The target was a polymerase nucleotidyl transferase domain-containing protein from Methylobacterium.

Target sequence: MTKPASVAELVPATGEYPALKTLLKRIEAVYAPEDVLLFGSRAKGTAGPDSDWDLLVVLPDDADERLLDPLLGYETQRGSGIYADVLCSFKSEFLADLGVANSRTRDIAGHAVRVFSR

Starting binder, a 66-residue minibinder: MPEEALAEFRAYIERRGITSKSSLGRWILREFDEGEHATTERRRARALRHLRRLVEVDEELRAAAQ

Backbone model:
């Protein structure tokens, strides 16, 4: 069996989330991502008003590895008007982790929606 | 080596009571999990670098709160 070649084949697109607009513009500028996924309670429809936003930024594999620094994710969301946890992964590592039983990536892929794609 | 570094970070997590209730705590726990389960040396080394920086930030914040 052949693994999917793209995140778009695995994770459905969604409509716009106005609350994410400022943060997504920052993510595009800082990361130049292939995709951004929304996961967690906001994606599952179980969020309360105080729930954080959970985002996974999927990078092309030739991106600068320094972009994976979690402190960059924190600085990128800071002051964006929402509280978000911004995770980051290379595309190949995201796809590889889907093959691992009970991985965080597999759990994310099971309910995530794409809020940005190039 | 990497097993020794991971053991030291595990002890830090336990000693300081790091939990997922804060962003910094979540990041520390996630990088630790990545380090423990990394299938390549590149990913393990990256997780260990991120862990060291995050623990340094945690220590700085605790010192500043004194």
């Amino acid at each position: 069996m052949t693994k999917p070649a793209s995140v778009a084949e695995l994770v459905p697109a969604t409509g716009e989330y106005p609350a994410l607009k400022t943060l997504l513009k920052r993510i595009e500028a800082v990361y130049a991502p292939e995709d951004v996924l929304l996961f967690g309670s906001r994606a599952k429809g179980t969020a309360g008003p105080d729930s954080d936003w959970d985002l996974l930024v999927v990078l092309p594999d030739d991106a600068d590895e320094r972009l994976l620094d979690p402190l960059l994710g924190y600085e990128t969301q800071r002051g964006s008007g929402i509280y978000a946890d911004v995770l980051c992964s290379f595309k190949s590592e995201f796809l590889a982790d889907l093959g691992v039983a009970n991985s965080r990536t597999r759990d994310i892929a099971g309910h995530a929606v794409r809020v940005f794609s190039r | 080596m990497p097993e020794e570094a991971l053991a030291e970070f595990r002890a830090y997590i336990e000693r300081r009571g790091i939990t997922s209730k804060s962003s910094l705590g979540r990041w520390i726990l996630r990088e630790f999990d990545e380090g423990e389960h990394a299938t390549t040396e590149r990913r393990r080394a990256r997780a260990l670098r991120h862990l060291r920086r995050l623990v340094e930030v945690d220590e700085e914040l605790r010192a500043a709160a004194q």

Every structure and binding effect described here was computed, and none was measured.

We began with the starting binder as the baseline, meaning the best design so far. When introduced into it, R30Y and R43H greatly impaired predicted binding. The binder's R30 had formed a salt bridge with the target's D85, and its R43 with the target's E93 and D97. The new rings still touched the target, but those charge pairs were gone, which probably explained the loss.

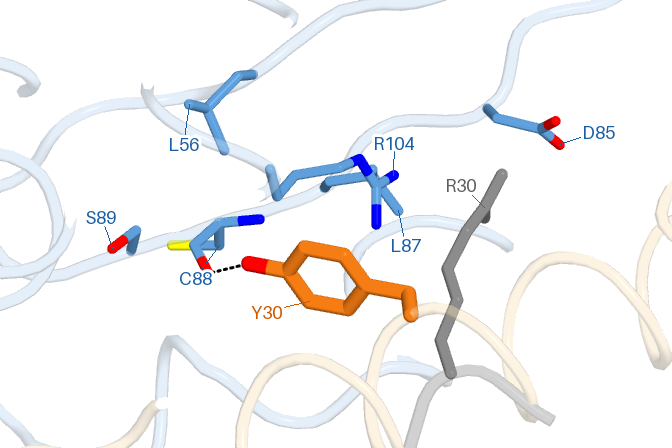
R30Y near the target's D85, L87 and R104, with the old side chain gray, the new one orange and target residues blue. Here and below, any dashes link polar atoms that lie close in one sampled model; the text goes by what most predictions agree on, which may be fewer bonds.

The R30E and H50M mutations seemed to hurt badly in the prediction. Glutamate put a negative charge where arginine had paired with the target's acidic D85. The binder's H50, on helix 3, had rested against the target's L68, D69 and P70, whereas methionine reached only L68, and the binder shifted.

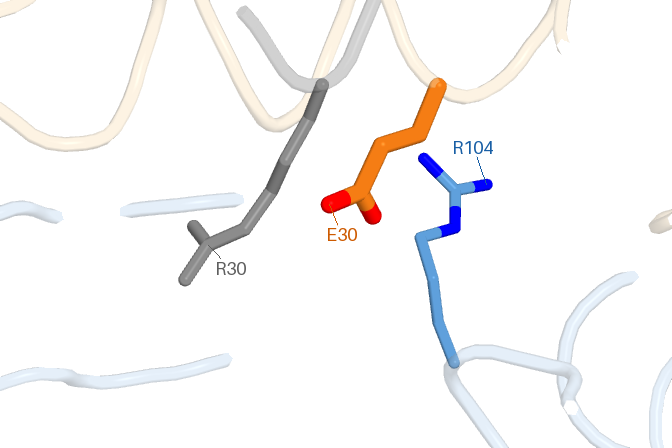
R30E beside the target's R104, with the old binder laid onto the new pose.

Against the baseline, R30E with R43M was predicted to make a far poorer binder. No reliable pose emerged. Both mutations removed arginines that had faced target acids, so lost charge pairing was a plausible cause.

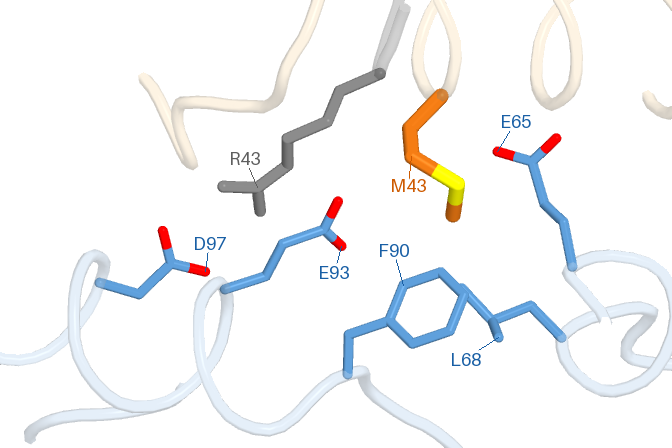
R43M near the target's E93 and D97, with the variant laid onto the earlier pose.

For predicted binding, R26L with R49Q was very harmful. The binder's R26, on helix 2, had bridged the target's D52 and D85, while leucine could only lean against D85. Glutamine gave up R49's salt bridge to the target's E65, and the binder moved.

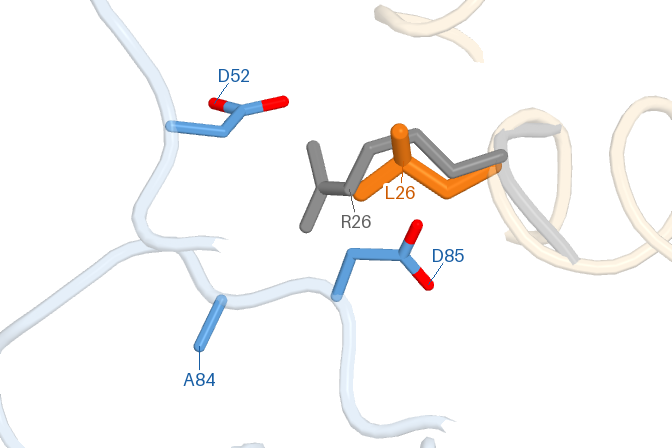
R26L near the target's D52 and D85, with the old binder laid onto the new pose.

Introducing R30N and R42H sharply weakened modelled binding. The short asparagine lost the target's D85 and only grazed its R104, while histidine reduced R42's salt bridge with the target's E65 to a hydrogen bond. As the pose shifted, the binder's R26 also let go of D85.

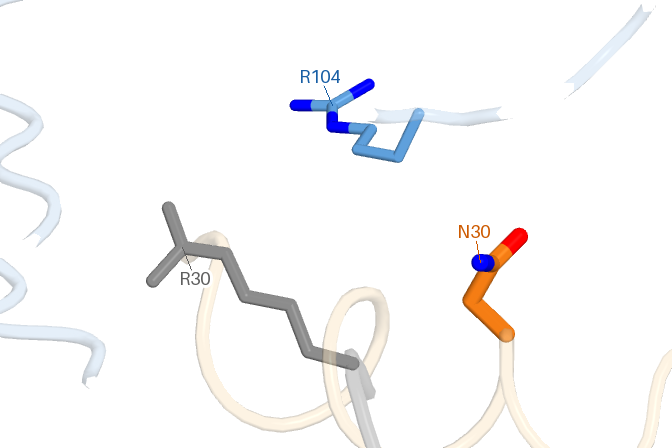
R30N beside the target's R104, with the old binder laid onto the new pose.

The R49Q and L54I mutations seemed to do almost nothing to predicted binding, and the baseline stayed. Isoleucine kept the target's P70 but lost L71, both of which the binder's L54 had touched. R49's salt bridge looked dispensable, perhaps because the binder's R42 and R46 also paired with the target's E65. That made R26L the likelier culprit in the earlier pairing with R49Q.

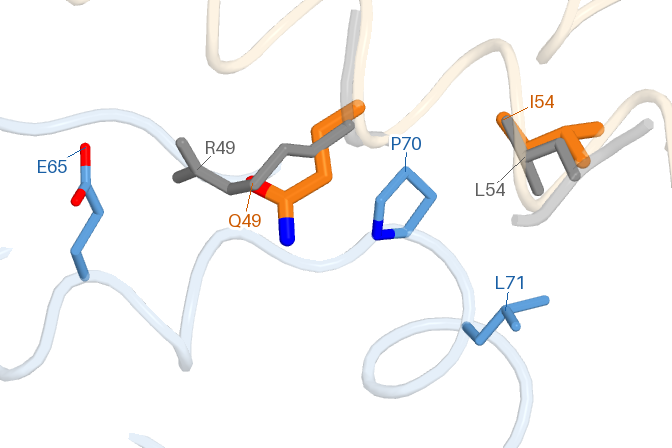
L54I and R49Q with the target's E65, P70 and L71.

Compared with the baseline, R30K with R53Y was predicted to leave a much poorer binder. Lysine kept the positive charge near the target's R104 but made no salt bridge to its D85, suggesting that arginine's reach and shape mattered. Tyrosine lost R53's bridge to the target's D69 and found no lasting contact.

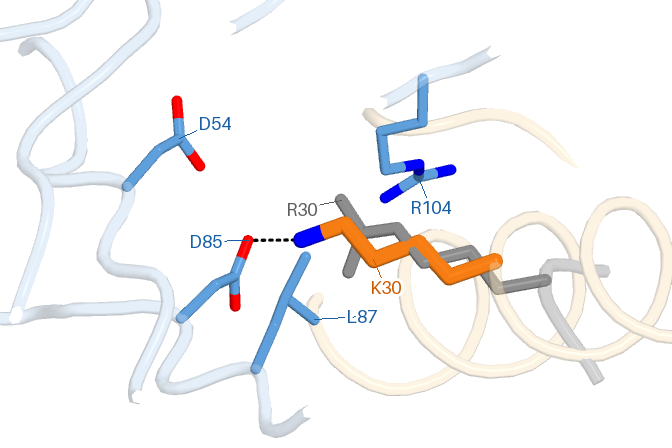
R30K among the target's D54, D85, L87 and R104.

For computed binding, R43K with L54A was highly detrimental. Lysine kept the salt bridge to the target's D97 but lost the one to E93. Alanine was too short to reach the target's P70 and L71, so this design gave up both a charge pair and a hydrophobic contact.

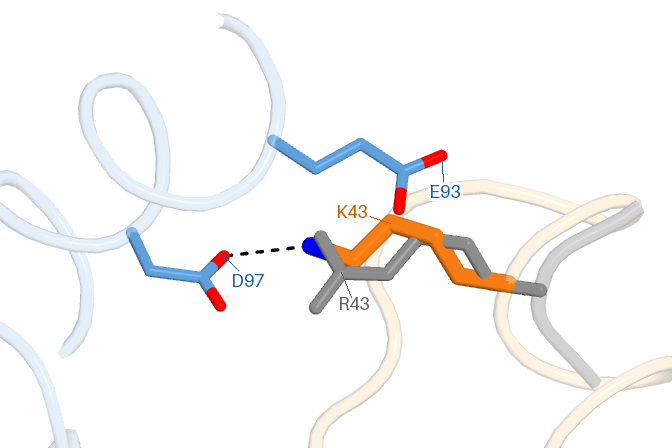
R43K facing the target's E93 and D97.

In this binder, R30L and L54M severely impaired predicted binding. Methionine preserved the contacts with the target's P70 and L71. Leucine at position 30 settled against the target's L87 and R104 but could not pair with D85, making it the more likely source of the damage.

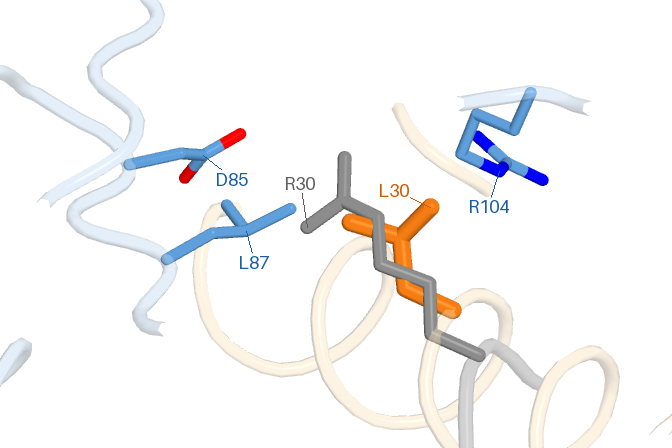
R30L with the target's D85, L87 and R104.

The R30W and H50R mutations seemed, by prediction, to hurt a great deal. Tryptophan spread across the target's L56, L87, R104 and I108, but again without a salt bridge to D85. Arginine at position 50 kept only the target's L68, losing D69 and P70. The added hydrophobic surface apparently could not make up for these losses.

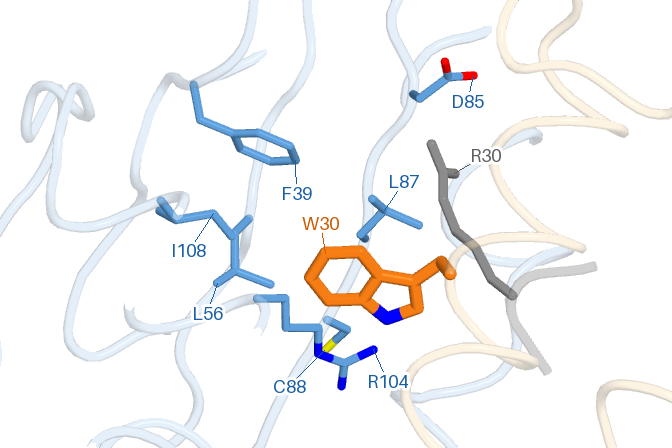
R30W among the target's L56, D85, L87, R104 and I108.

Against the baseline, S23L with H37K was predicted to give a better binder, and both mutations were carried forward. Neither of these helix 2 residues had made lasting contact. Leucine now lay against the target's D85, and the binder's R26 gained a salt bridge to the target's D54. K37 stayed out of contact, so leucine was the more visible explanation, though neither was tested alone.

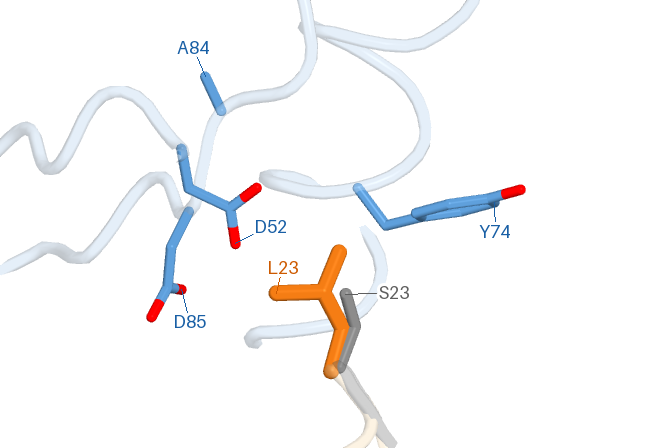
S23L near the target's D52, Y74, A84 and D85.

For predicted binding, E31K with R46V was very damaging. The binder's E31 had only brushed the target's P70, but R46 had bridged the target's E65 and E93 while lying against L68. A short, neutral valine could form neither bridge, which may be why no dependable pose was found.

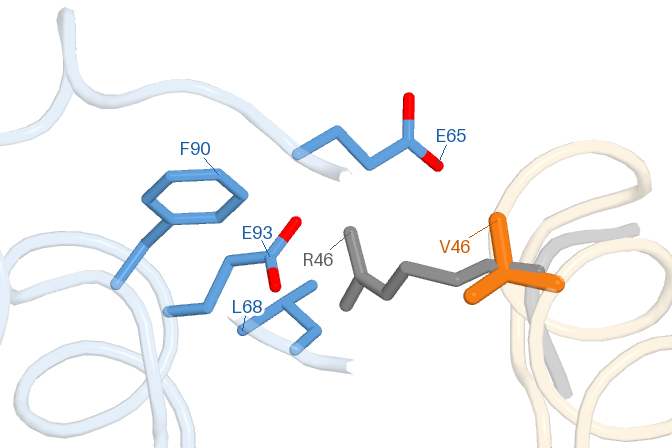
R46V near the target's E65, L68, F90 and E93.

When introduced into the baseline, R26E and L54Q greatly impaired modelled binding. The binder's placement became uncertain. Glutamate would have faced the target's acidic D52, D54 and D85, inviting repulsion, and glutamine would have brought a polar group to its nonpolar P70 and L71.

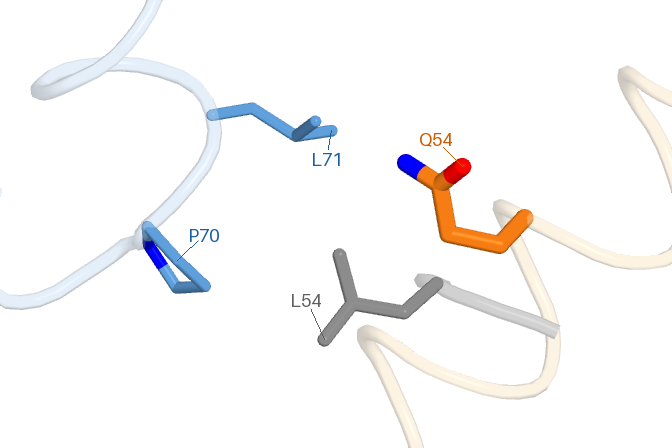
L54Q near the target's P70 and L71, with the variant laid onto the earlier pose.

The R26L and L54G mutations seemed to do great harm to predicted binding. Again the pose was unresolved. Leucine offered the target's aspartates no charge, and glycine left nothing to cover its P70 and L71, besides possibly loosening helix 3.

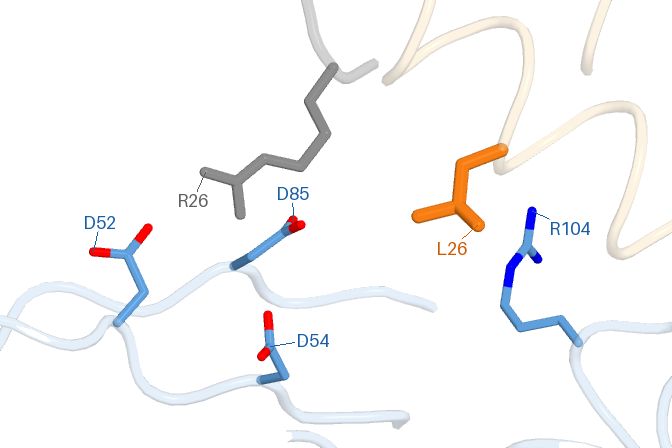
R26L near the target's D52, D54 and D85, with the variant laid onto the earlier pose.

Relative to the baseline, L23V with H50R was predicted to yield a far weaker binder. There was no trustworthy pose to inspect. Valine shortened the side chain that had reached the target's D85, and arginine may have fitted poorly where histidine's flat ring met the target's L68, D69 and P70.

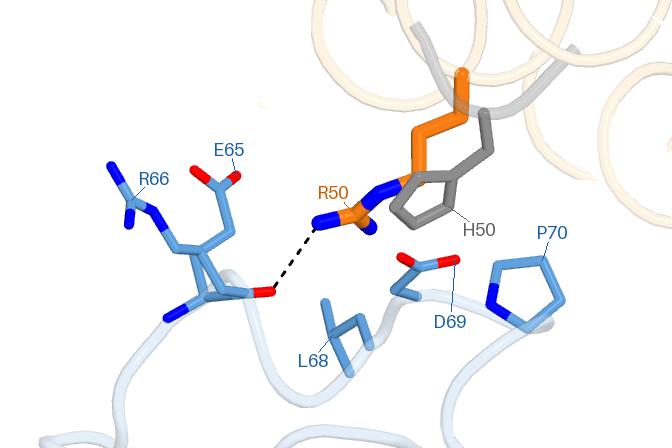
H50R near the target's L68, D69 and P70.

For predicted binding, W27A with D58V was beneficial, and this design became the baseline. The binder's W27 had touched the target's P70, L71 and Y74 and hydrogen-bonded to D85, whereas alanine only skimmed P70. The binder's R26 also lost the target's D54. However, the binder's L23 gained the target's Y74 and Q77 and a backbone hydrogen bond to Y83, so removing the bulky ring may have let helix 2 seat better. Position 58 made no lasting contact before or after, and its share of the gain was unknown.

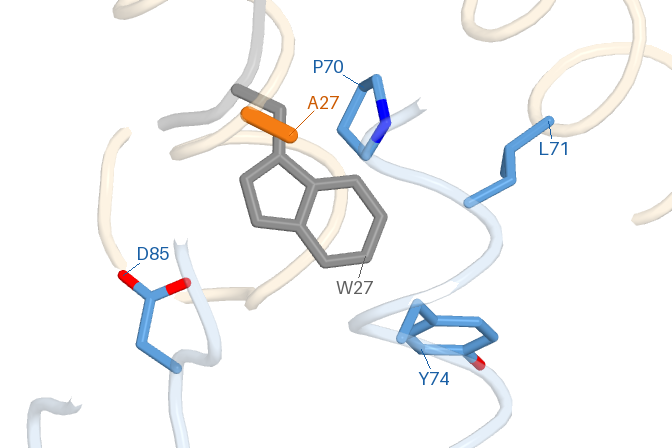
W27A with the target's P70, L71, Y74 and D85.

Adding R30M and H50I strongly impaired computed binding. Methionine kept the target's L87 but lost D85 and R104, and isoleucine held only P70 of histidine's former partners. The binder's L23 also lost its hold on the target's Y83, suggesting a disturbance beyond the mutated sites.

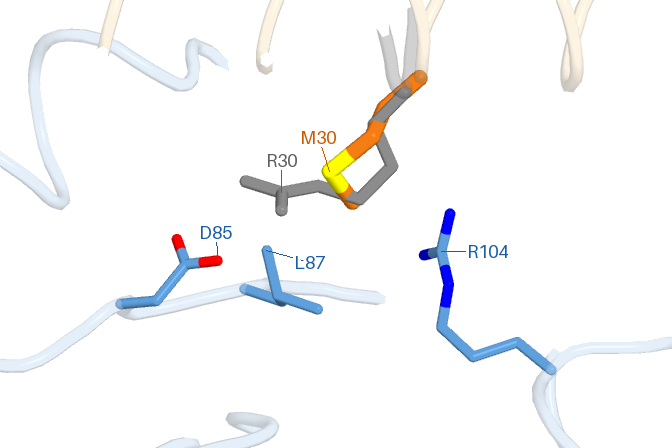
R30M near the target's D85, L87 and R104.

The R30M and L54E mutations seemed to hurt predicted binding severely. Methionine again gave up the salt bridge to the target's D85, and glutamate placed a charge against the target's nonpolar P70 while losing L71. The binder's R26 regained the target's D54, but this did not rescue the design.

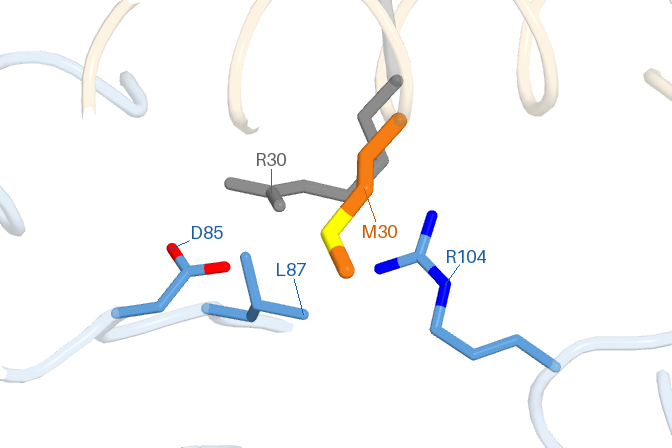
R30M with the target's D85, L87 and R104, in the design that also carried L54E.

The best design overall carried S23L, W27A, H37K and D58V. It was predicted to bind far better than the starting binder, with a confidently modelled interface.

Final sequence: MPEEALAEFRAYIERRGITSKSLLGRAILREFDEGEKATTERRRARALRHLRRLVEVVEELRAAAQ

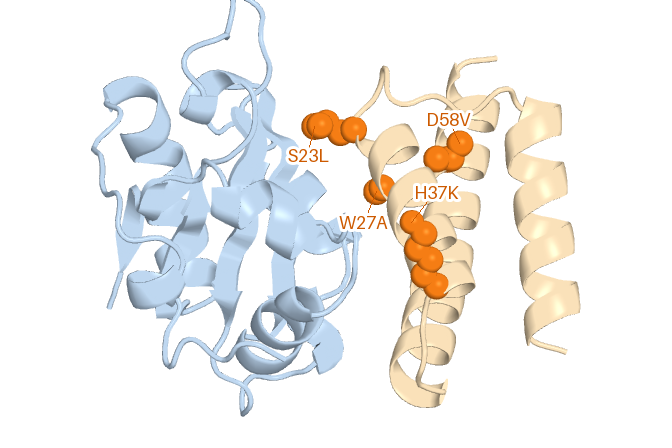
The whole final complex, with the target pale blue, the binder pale orange and the side chains that differ from the start as orange spheres.

What the predictions favored was a binder that met this target's acids with arginines. On helix 2, R26 paired with the target's D52 and D85, and R30 with D85. Every design that replaced R30 fared far worse, even though that arginine sat near the target's positive R104. On helix 3, the binder's R42 and R46 served the target's E65, R46 also served E93, R43 served D97, and R53 served D69. The binder's R49 appeared expendable.

The predictions also favored well-fitted packing: leucine at binder position 23 against the target's Y74, Q77 and Y83 to D85, with room for a small residue at 27; histidine at 50 against the target's L68 to P70; and leucine, or isoleucine, at 54 by the target's P70. They disfavored neutral, acidic or even lysine replacements for the key arginines, and tiny or polar residues at 54. Because the mutations came in pairs, each single-position preference remained an inference.